# Shaping a nanobody to a rhodanese domain-containing protein

A leucine on a short helix sits at the centre of this binding site, offering a hydrophobic side chain for a binder to surround. The target is a rhodanese domain-containing protein from Floricoccus, possibly a single domain of it, and the binder is a nanobody. All structures and binding effects described here come from prediction rather than experiment.

Target sequence: MIEQISTTDLENLINKDKDDSLIIVDVREPYEYEEGHIADSVNIPLNQLPLALESFEEDQNYYIICHLGQRSMHACNYLAANDIKTTNVIGGMEAWTGDIEIGNEY

Starting nanobody: EVQLVESGGGLVQPGGSLRLSCAASGGTSSLNVMGWFRQAPGKEREFVAAIYLSSGSTAYADSVKGRFTISADNSKNTAYLQMNSLKPEDTAVYYCAKSRERFNLDWGQGTLVTVSS

Modelled complex:
């Protein structure tokens, strides 16, 4: 079962993350990410996930986001099949009301 | 900086075979993950195959499973893509990719594969 979180609850978690153990992974295409994304998120376009599996670390908490929540659920399922546990962000960037950054990866 | 040099593309008839090579040079570390993507005219770049060099684990797009085989030679920092039973829909520019830090990939220049009568 894939864990899910709302954008509101995710924003609250980000504001309380003292250990910097929370990582937001945006699986949208680069042009979507460049137009606006959650501050400090990393961009891994969905089709590149097969090359990124070793980049996921056990001591980090990963939250996967896309535009509406569909591509990110697919990503979560793919990662779970490779023994990588992540949380899907319900509603995606469409529902996000927190801080955003513009441009390439931080 | 890592440089990726692809070779082996060309024109082949349907049902034929080609073997692509991607040699990695420069940069700082041994190969850890290498893969192939392709882009057909008018389409987005799509994943084809990947190999994890430490474990030997592989992954394939559904469209190529059973026909394509990815392999690697760590001593030569080279990945190979054996493409069998080629179809016209396999026609594309094939790009080699290698993982680097922070979830980014380095890309080769591409090699054209044309499958046509």
């Amino acid at each position: 079962m894939i864990e899910q979180i709302s954008t509101t609850d995710l924003e609250n978690l980000i504001n309380k993350d003292k250990d910097d153990s929370l990582i937001i992974v945006d699986v949208r295409e680069p042009y979507e990410y460049e137009e606006g994304h959650i501050a400090d998120s990393v961009n891994i376009p969905l089709n590149q996930l097969p090359l990124a599996l070793e980049s996921f670390e056990e001591d980090q908490n990963y939250y996967i986001i896309c535009h509406l929540g569909q591509r990110s659920m697919h990503a979560c399922n793919y990662l779970a099949a490779n023994d990588i546990k992540t949380t899907n962000v319900i509603g995606g960037m469409e529902a996000w009301t927190g801080d955003i950054e513009i441009g390439n990866e931080y | 900086e890592v440089q990726l040099v692809e070779s082996g593309g060309g024109l082949v008839q349907p049902g034929g075979s080609l073997r692509l090579s991607c040699a990695a040079s420069g940069g700082t570390s041994s190969l850890n993950v290498m893969g192939w993507f392709r882009q057909a005219p008018g389409k987005e770049r799509e994943f084809v195959a990947a190999i994890y060099l430490s474990s030997g684990s592989t992954a394939y797009a559904d469209s190529v499973k059973g026909r394509f085989t990815i392999s690697a030679d760590n001593s030569k920092n080279t990945a190979y893509l054996q493409m069998n039973s080629l179809k016209p829909e396999d026609t594309a520019v094939y790009y080699c990719a290698k993982s680097r830090e922070r979830f980014n990939l380095d890309w080769g220049q591409g090699t054209l594969v044309t499958v046509s009568s």

Residues are numbered sequentially along each chain, not by an antibody scheme. At the start, the nanobody's Val33, Phe37, Phe47, Ala50, Tyr52 and Leu105 surround that leucine, Leu51. Its Phe103 rests against the target's Val42, Ile44 and Ser55, while its Ser54 hydrogen-bonds to the target's Glu54. Every swap is made in the nanobody, and each mutant is built from the running best and compared with it.

## 1. Asn104→Gly

Asn104→Gly, in CDR3, is predicted to improve binding. The asparagine only grazes the target's Glu105, and glycine makes no lasting contact, so the contacts do not explain the gain. This mutant becomes the running best.

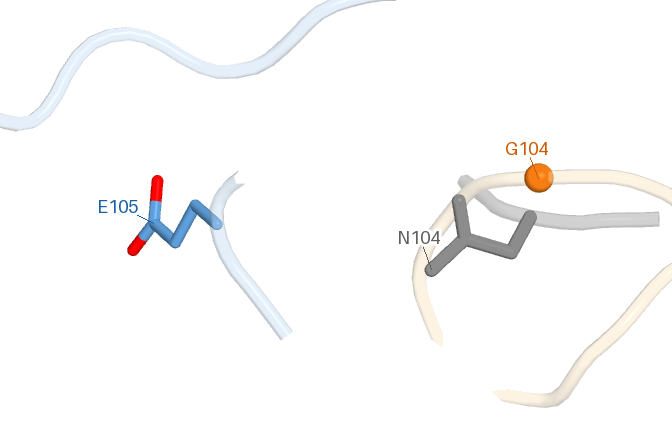
Asn104→Gly near the target's Glu105, with the old side chain gray, the new one orange and target residues blue. Only one of the repeated predictions is pictured each time, with dashes for its possible hydrogen bonds; the text follows the consensus of the predictions, so the two can differ.

## 2. Ser30→Thr, Asn32→His and Gly104→Arg

Ser30→Thr and Asn32→His in CDR1, together with Gly104→Arg, score above the running best. Neither CDR1 position holds a steady contact before or after. Arg104, however, hydrogen-bonds to the backbone of the target's Asn104 and both bonds to and lies against its Tyr106. The nanobody's Arg102 also engages Tyr106, while its Tyr52 loses packing against Leu53.

Arginine's length and hydrogen-bond donors plausibly suit this target loop, though this mutant cannot divide the credit. All three swaps are carried forward.

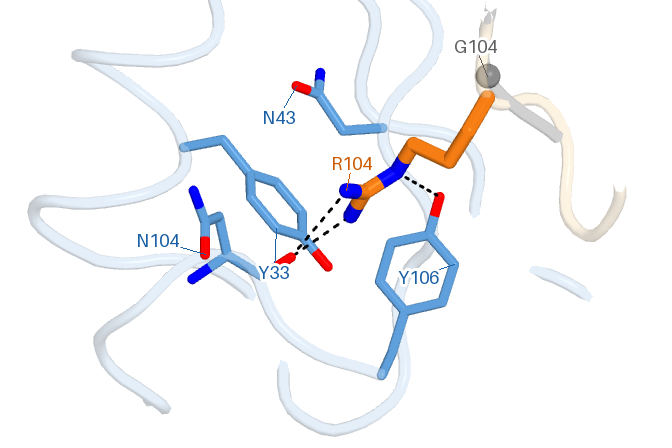
Gly104→Arg with the target's Tyr33, Asn43, Asn104 and Tyr106.

## 3. Gly35→Thr

Gly35→Thr, in CDR1, is predicted to impair binding severely. Glycine lies just within reach of the target's Leu51, and with threonine no reliable bound arrangement emerges. A side chain here may crowd the space that receives the leucine. Gly35 stays.

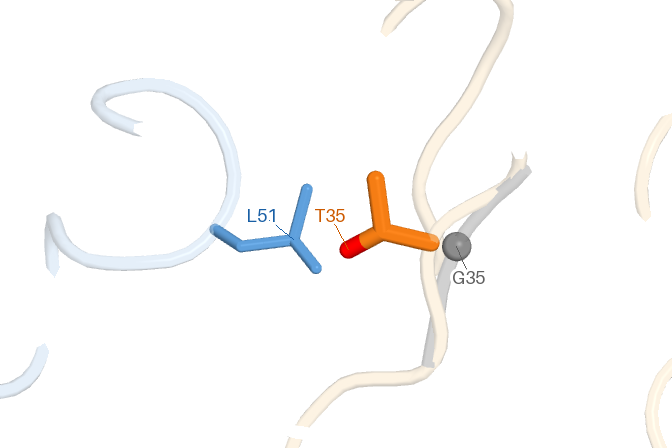
Gly35→Thr beside the target's Leu51, overlaid on the earlier design's pose.

## 4. Val33→Thr

Val33→Thr, in CDR1, is predicted to boost binding. Threonine keeps valine's contact with the target's Leu51 and adds side-chain and backbone hydrogen bonds to Glu54. The backbone of the nanobody's His32 now bonds to Glu54 too. Its Tyr52 regains packing on Leu53 but loses Leu51 and a bond to the Leu53 backbone.

Replacing a methyl with a hydroxyl may let the carboxylate settle against the CDR1 backbone. Thr33 joins the running best.

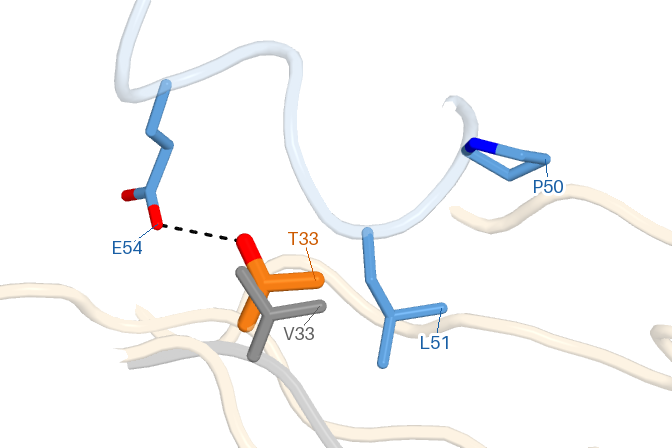
Val33→Thr with the target's Pro50, Leu51 and Glu54.

## 5. Ala97→Leu, Ser99→Lys and Phe103→Leu

With the CDR3 swaps Ala97→Leu, Ser99→Lys and Phe103→Leu, the nanobody is far less likely to bind, by the model. Ala97 and Ser99 sit at the fringe of the target's Leu51, while Phe103 covers Val42, Ile44, Ser55, Phe56 and Tyr62. The mutant finds no convincing placement. Crowding near Leu51 or loss of the ring could be responsible, and none of the swaps is kept.

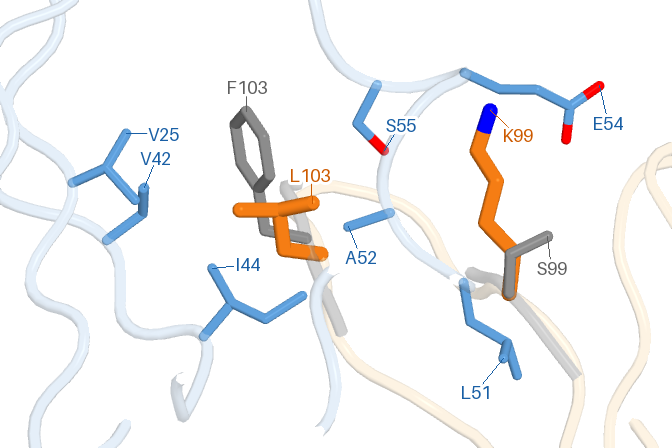
Phe103→Leu and Ser99→Lys overlaid on the earlier pose, with target residues including Val42, Ile44, Leu51 and Glu54.

## 6. Phe103→Ser

Phe103→Ser scores far below the running best. The ring spans a largely hydrophobic patch around the target's Ile44 and Phe56, and without it the complex cannot be placed with confidence. Small, polar serine presumably leaves that surface uncovered. Phe103 is retained.

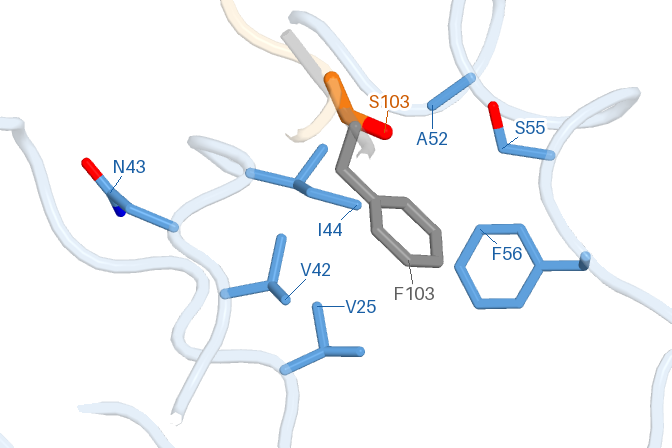
Phe103→Ser with target residues including Val42, Ile44, Ser55 and Phe56.

## 7. Thr33→Gly

Thr33→Gly leaves predicted binding about unchanged. Glycine gives up packing on the target's Leu51 and the side-chain bond to Glu54, but preserves the backbone bond. The nanobody's Phe47 also loses Leu51, while its Tyr52 recovers that contact and its bond to the Leu53 backbone.

The backbone bond, which threonine and glycine make and valine does not, may therefore matter more than the hydroxyl's. The running best keeps Thr33.

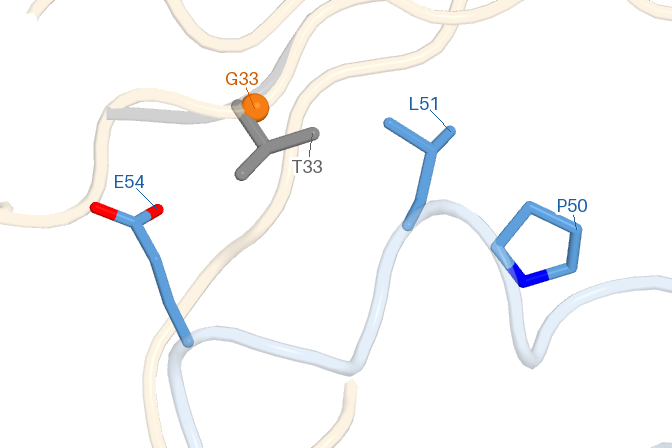
Thr33→Gly with the target's Pro50, Leu51 and Glu54.

## 8. Arg104→Ala

Arg104→Ala is predicted to diminish binding. Alanine holds none of arginine's contacts with the target's Asn104 and Tyr106, and the nanobody's Arg102 loses its bond to the Tyr106 backbone. The nanobody's Glu44 also comes near the like-charged Glu29 of the target. A methyl group seems too short to secure the loop, and Arg104 remains.

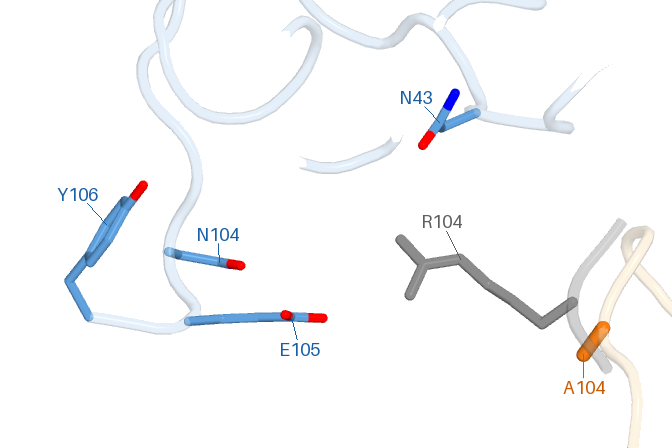
Arg104→Ala with the target's Asn43, Asn104, Glu105 and Tyr106.

## 9. Phe103→Met

The Phe103→Met mutant is less likely to bind, by the model. Methionine still reaches the target's Ile44, Ser55, Phe56 and Tyr62, but misses Val42. The nanobody's Thr33 loses its backbone bond to Glu54, and its Glu44 again approaches Glu29. A flexible hydrophobic chain apparently replaces a broad, rigid ring only in part, so the swap is dropped.

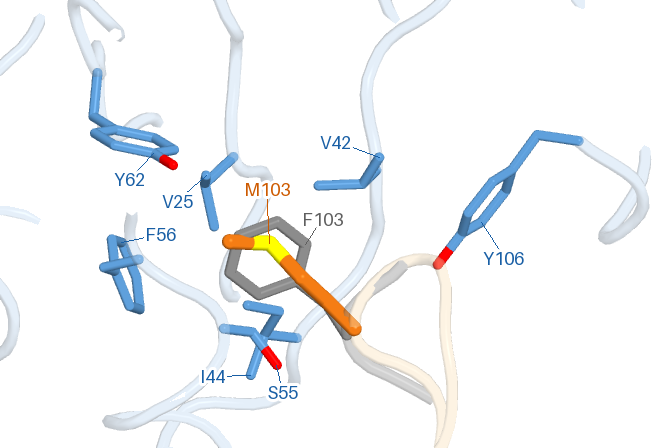
Phe103→Met with target residues including Val42, Ile44, Phe56 and Tyr62.

## 10. Leu31→Tyr

Leu31→Tyr, in CDR1, scores about level with the running best. Both side chains lie against the target's Glu54, and tyrosine extends to its Ser55. The added contact brings no evident benefit, and Leu31 stays.

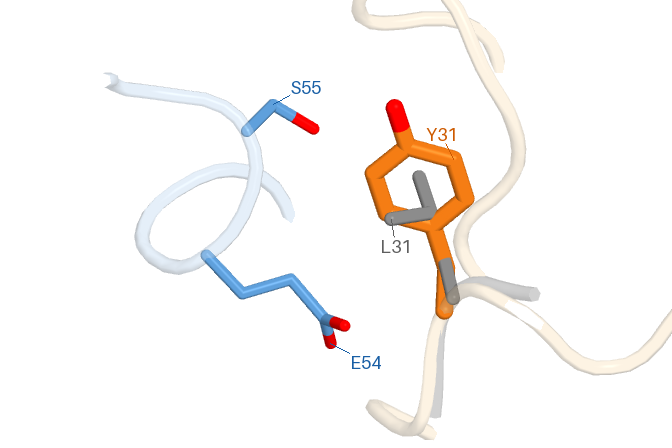
Leu31→Tyr with the target's Glu54 and Ser55.

## 11. Tyr52→Gly, Lys98→Ser and Phe103→Pro

Combining Tyr52→Gly in CDR2 with Lys98→Ser and Phe103→Pro in CDR3 is predicted to impair binding greatly. Gly52 gives up tyrosine's contacts with the target's Pro50 and Leu53, and position 98 remains marginal to Leu51. Pro103 touches most of the same patch, trading Val42 for Ala52.

The nanobody shifts position, and its His32 and Thr33 lose their bonds to Glu54. His32 turns to the target's Ser55, while the nanobody's own Ser55 bonds to Glu54. These contacts apparently fail to compensate, but no single swap can be blamed. All are discarded.

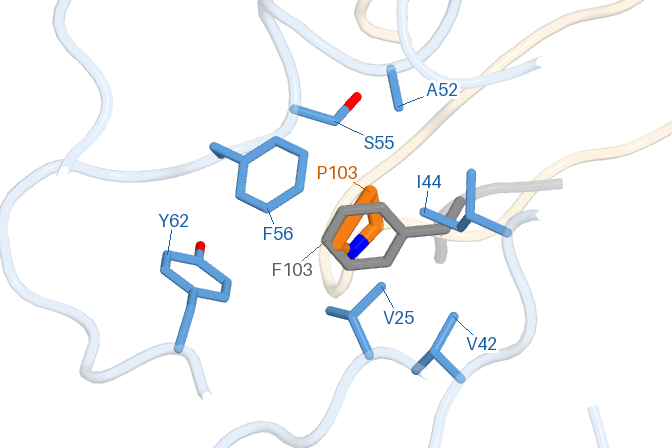
Phe103→Pro with target residues including Ile44, Ala52, Ser55 and Phe56.

## 12. Leu31→Phe, Phe103→Met and Arg104→Asn

The mutant carrying Leu31→Phe, Phe103→Met and Arg104→Asn scores well below the running best, a large predicted loss. Phe31 adds contact with the target's Ser55, and Met103 reaches the same residues as the ring. Asparagine at 104, though, only brushes Tyr106. The nanobody's Arg102 loses its bonds to Tyr106 and Thr33 its backbone bond to Glu54, although Ser54 gains a bond to that glutamate. Weakening two neighbouring CDR3 anchors may compound the cost. The running best is unchanged.

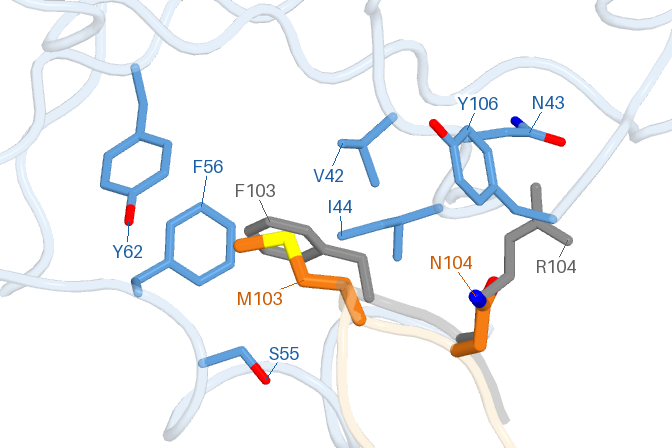
Phe103→Met and Arg104→Asn with target residues including Val42, Ile44, Phe56 and Tyr106.

## 13. His32→Lys, Gly35→Val and Phe103→Leu

His32→Lys, Gly35→Val and Phe103→Leu together are predicted to diminish binding sharply. No dependable complex forms in the model, so the new contacts cannot be read. The swaps alter a residue whose backbone binds the target's Glu54, add bulk beside Leu51 and remove the ring over Ile44. Any of these could contribute, and none is carried forward.

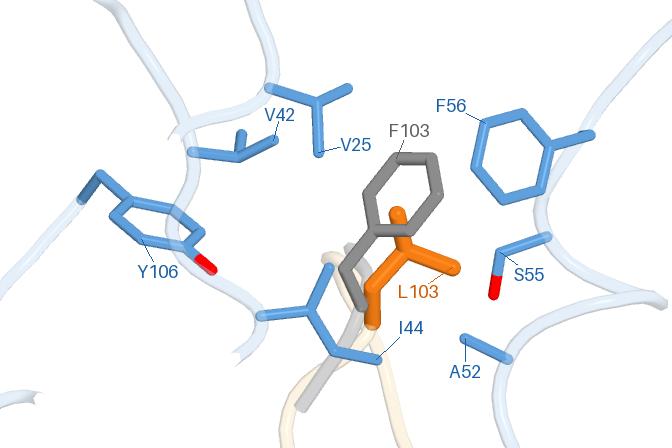
Phe103→Leu overlaid on the earlier pose, with target residues including Val42, Ile44 and Phe56.

## 14. Tyr52→Asn

Tyr52→Asn makes the nanobody more likely to bind, by the model. Tyrosine bonds to the backbone of the target's Pro50 and rests on Leu53, whereas asparagine merely skims Glu54. Meanwhile, the nanobody's Ser99 gains a hydrogen bond to Glu54. The smaller residue may let the glutamate settle among its partners, although its own contacts do not explain the gain. Asn52 enters the running best.

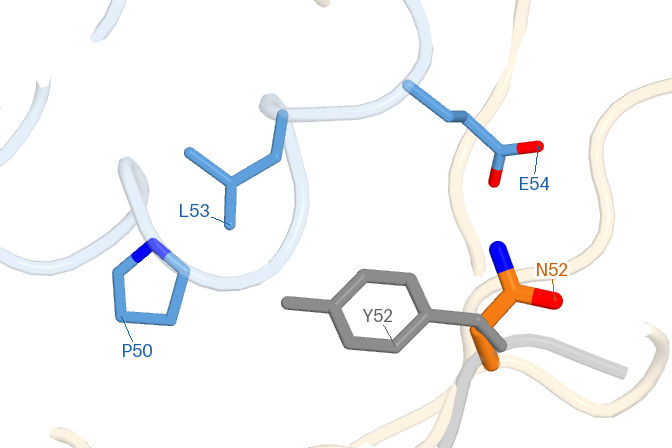
Tyr52→Asn with the target's Pro50, Leu53 and Glu54.

## 15. Gly35→Met

Gly35→Met scores far below the running best. As with threonine, replacing the glycine beside the target's Leu51 leaves no trustworthy binding arrangement. Since a branched polar residue and a flexible hydrophobic one fare alike, lack of room is the likely cause. Gly35 is kept.

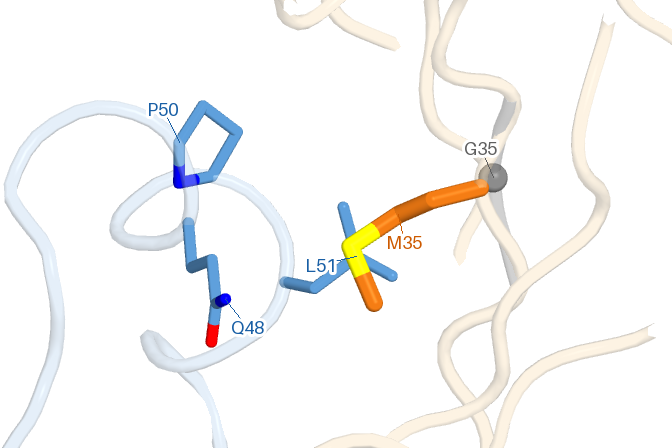
Gly35→Met overlaid on the earlier pose, with the target's Gln48, Pro50 and Leu51.

## 16. Arg104→Gly

Arg104→Gly is predicted to impair binding. Contacts with the target's Asn104 and Tyr106 disappear, and the nanobody's Arg102 also lets go of Tyr106. This reversal isolates a swap from mutant 2 and suggests that Arg104 helps both directly and by positioning Arg102. The arginine stays.

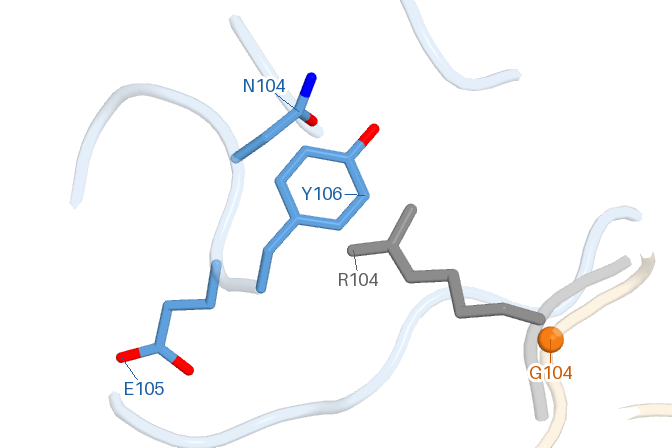
Arg104→Gly with the target's Asn104, Glu105 and Tyr106.

## What this target wants from a binder

Mutant 14 is the best design overall, scoring far above the start with a confidently predicted interface. It carries Ser30→Thr, Asn32→His, Val33→Thr, Tyr52→Asn and Asn104→Arg, though the first two are never tested alone.

Final nanobody: EVQLVESGGGLVQPGGSLRLSCAASGGTSTLHTMGWFRQAPGKEREFVAAINLSSGSTAYADSVKGRFTISADNSKNTAYLQMNSLKPEDTAVYYCAKSRERFRLDWGQGTLVTVSS

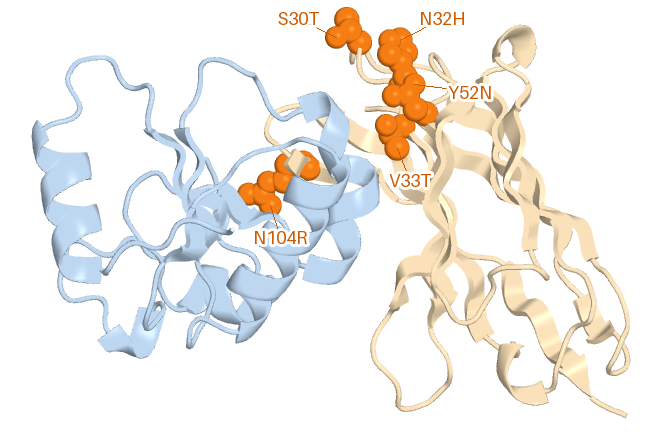
The final complex, with the target pale blue, the nanobody pale orange and side chains that differ from the start as orange spheres.

The predictions favor a roomy, mostly hydrophobic cradle for the target's Leu51, formed by the nanobody's Thr33, Phe37, Phe47, Ala50 and Leu105, with glycine at 35. They favor phenylalanine at 103 over the target's Val42, Ile44 and Phe56, and arginine at 104, alongside Arg102, to hold its Tyr106 loop.

The target's Glu54 is best served by hydrogen-bond donors: the backbones of nanobody residues 32 and 33, together with Ser99. Threonine or glycine suits position 33, and asparagine is preferred to tyrosine at 52. Tyrosine at 31 adds no predicted benefit. The changes to avoid, by these predictions, are adding bulk at 35, giving up the ring at 103 and shortening the arginine at 104.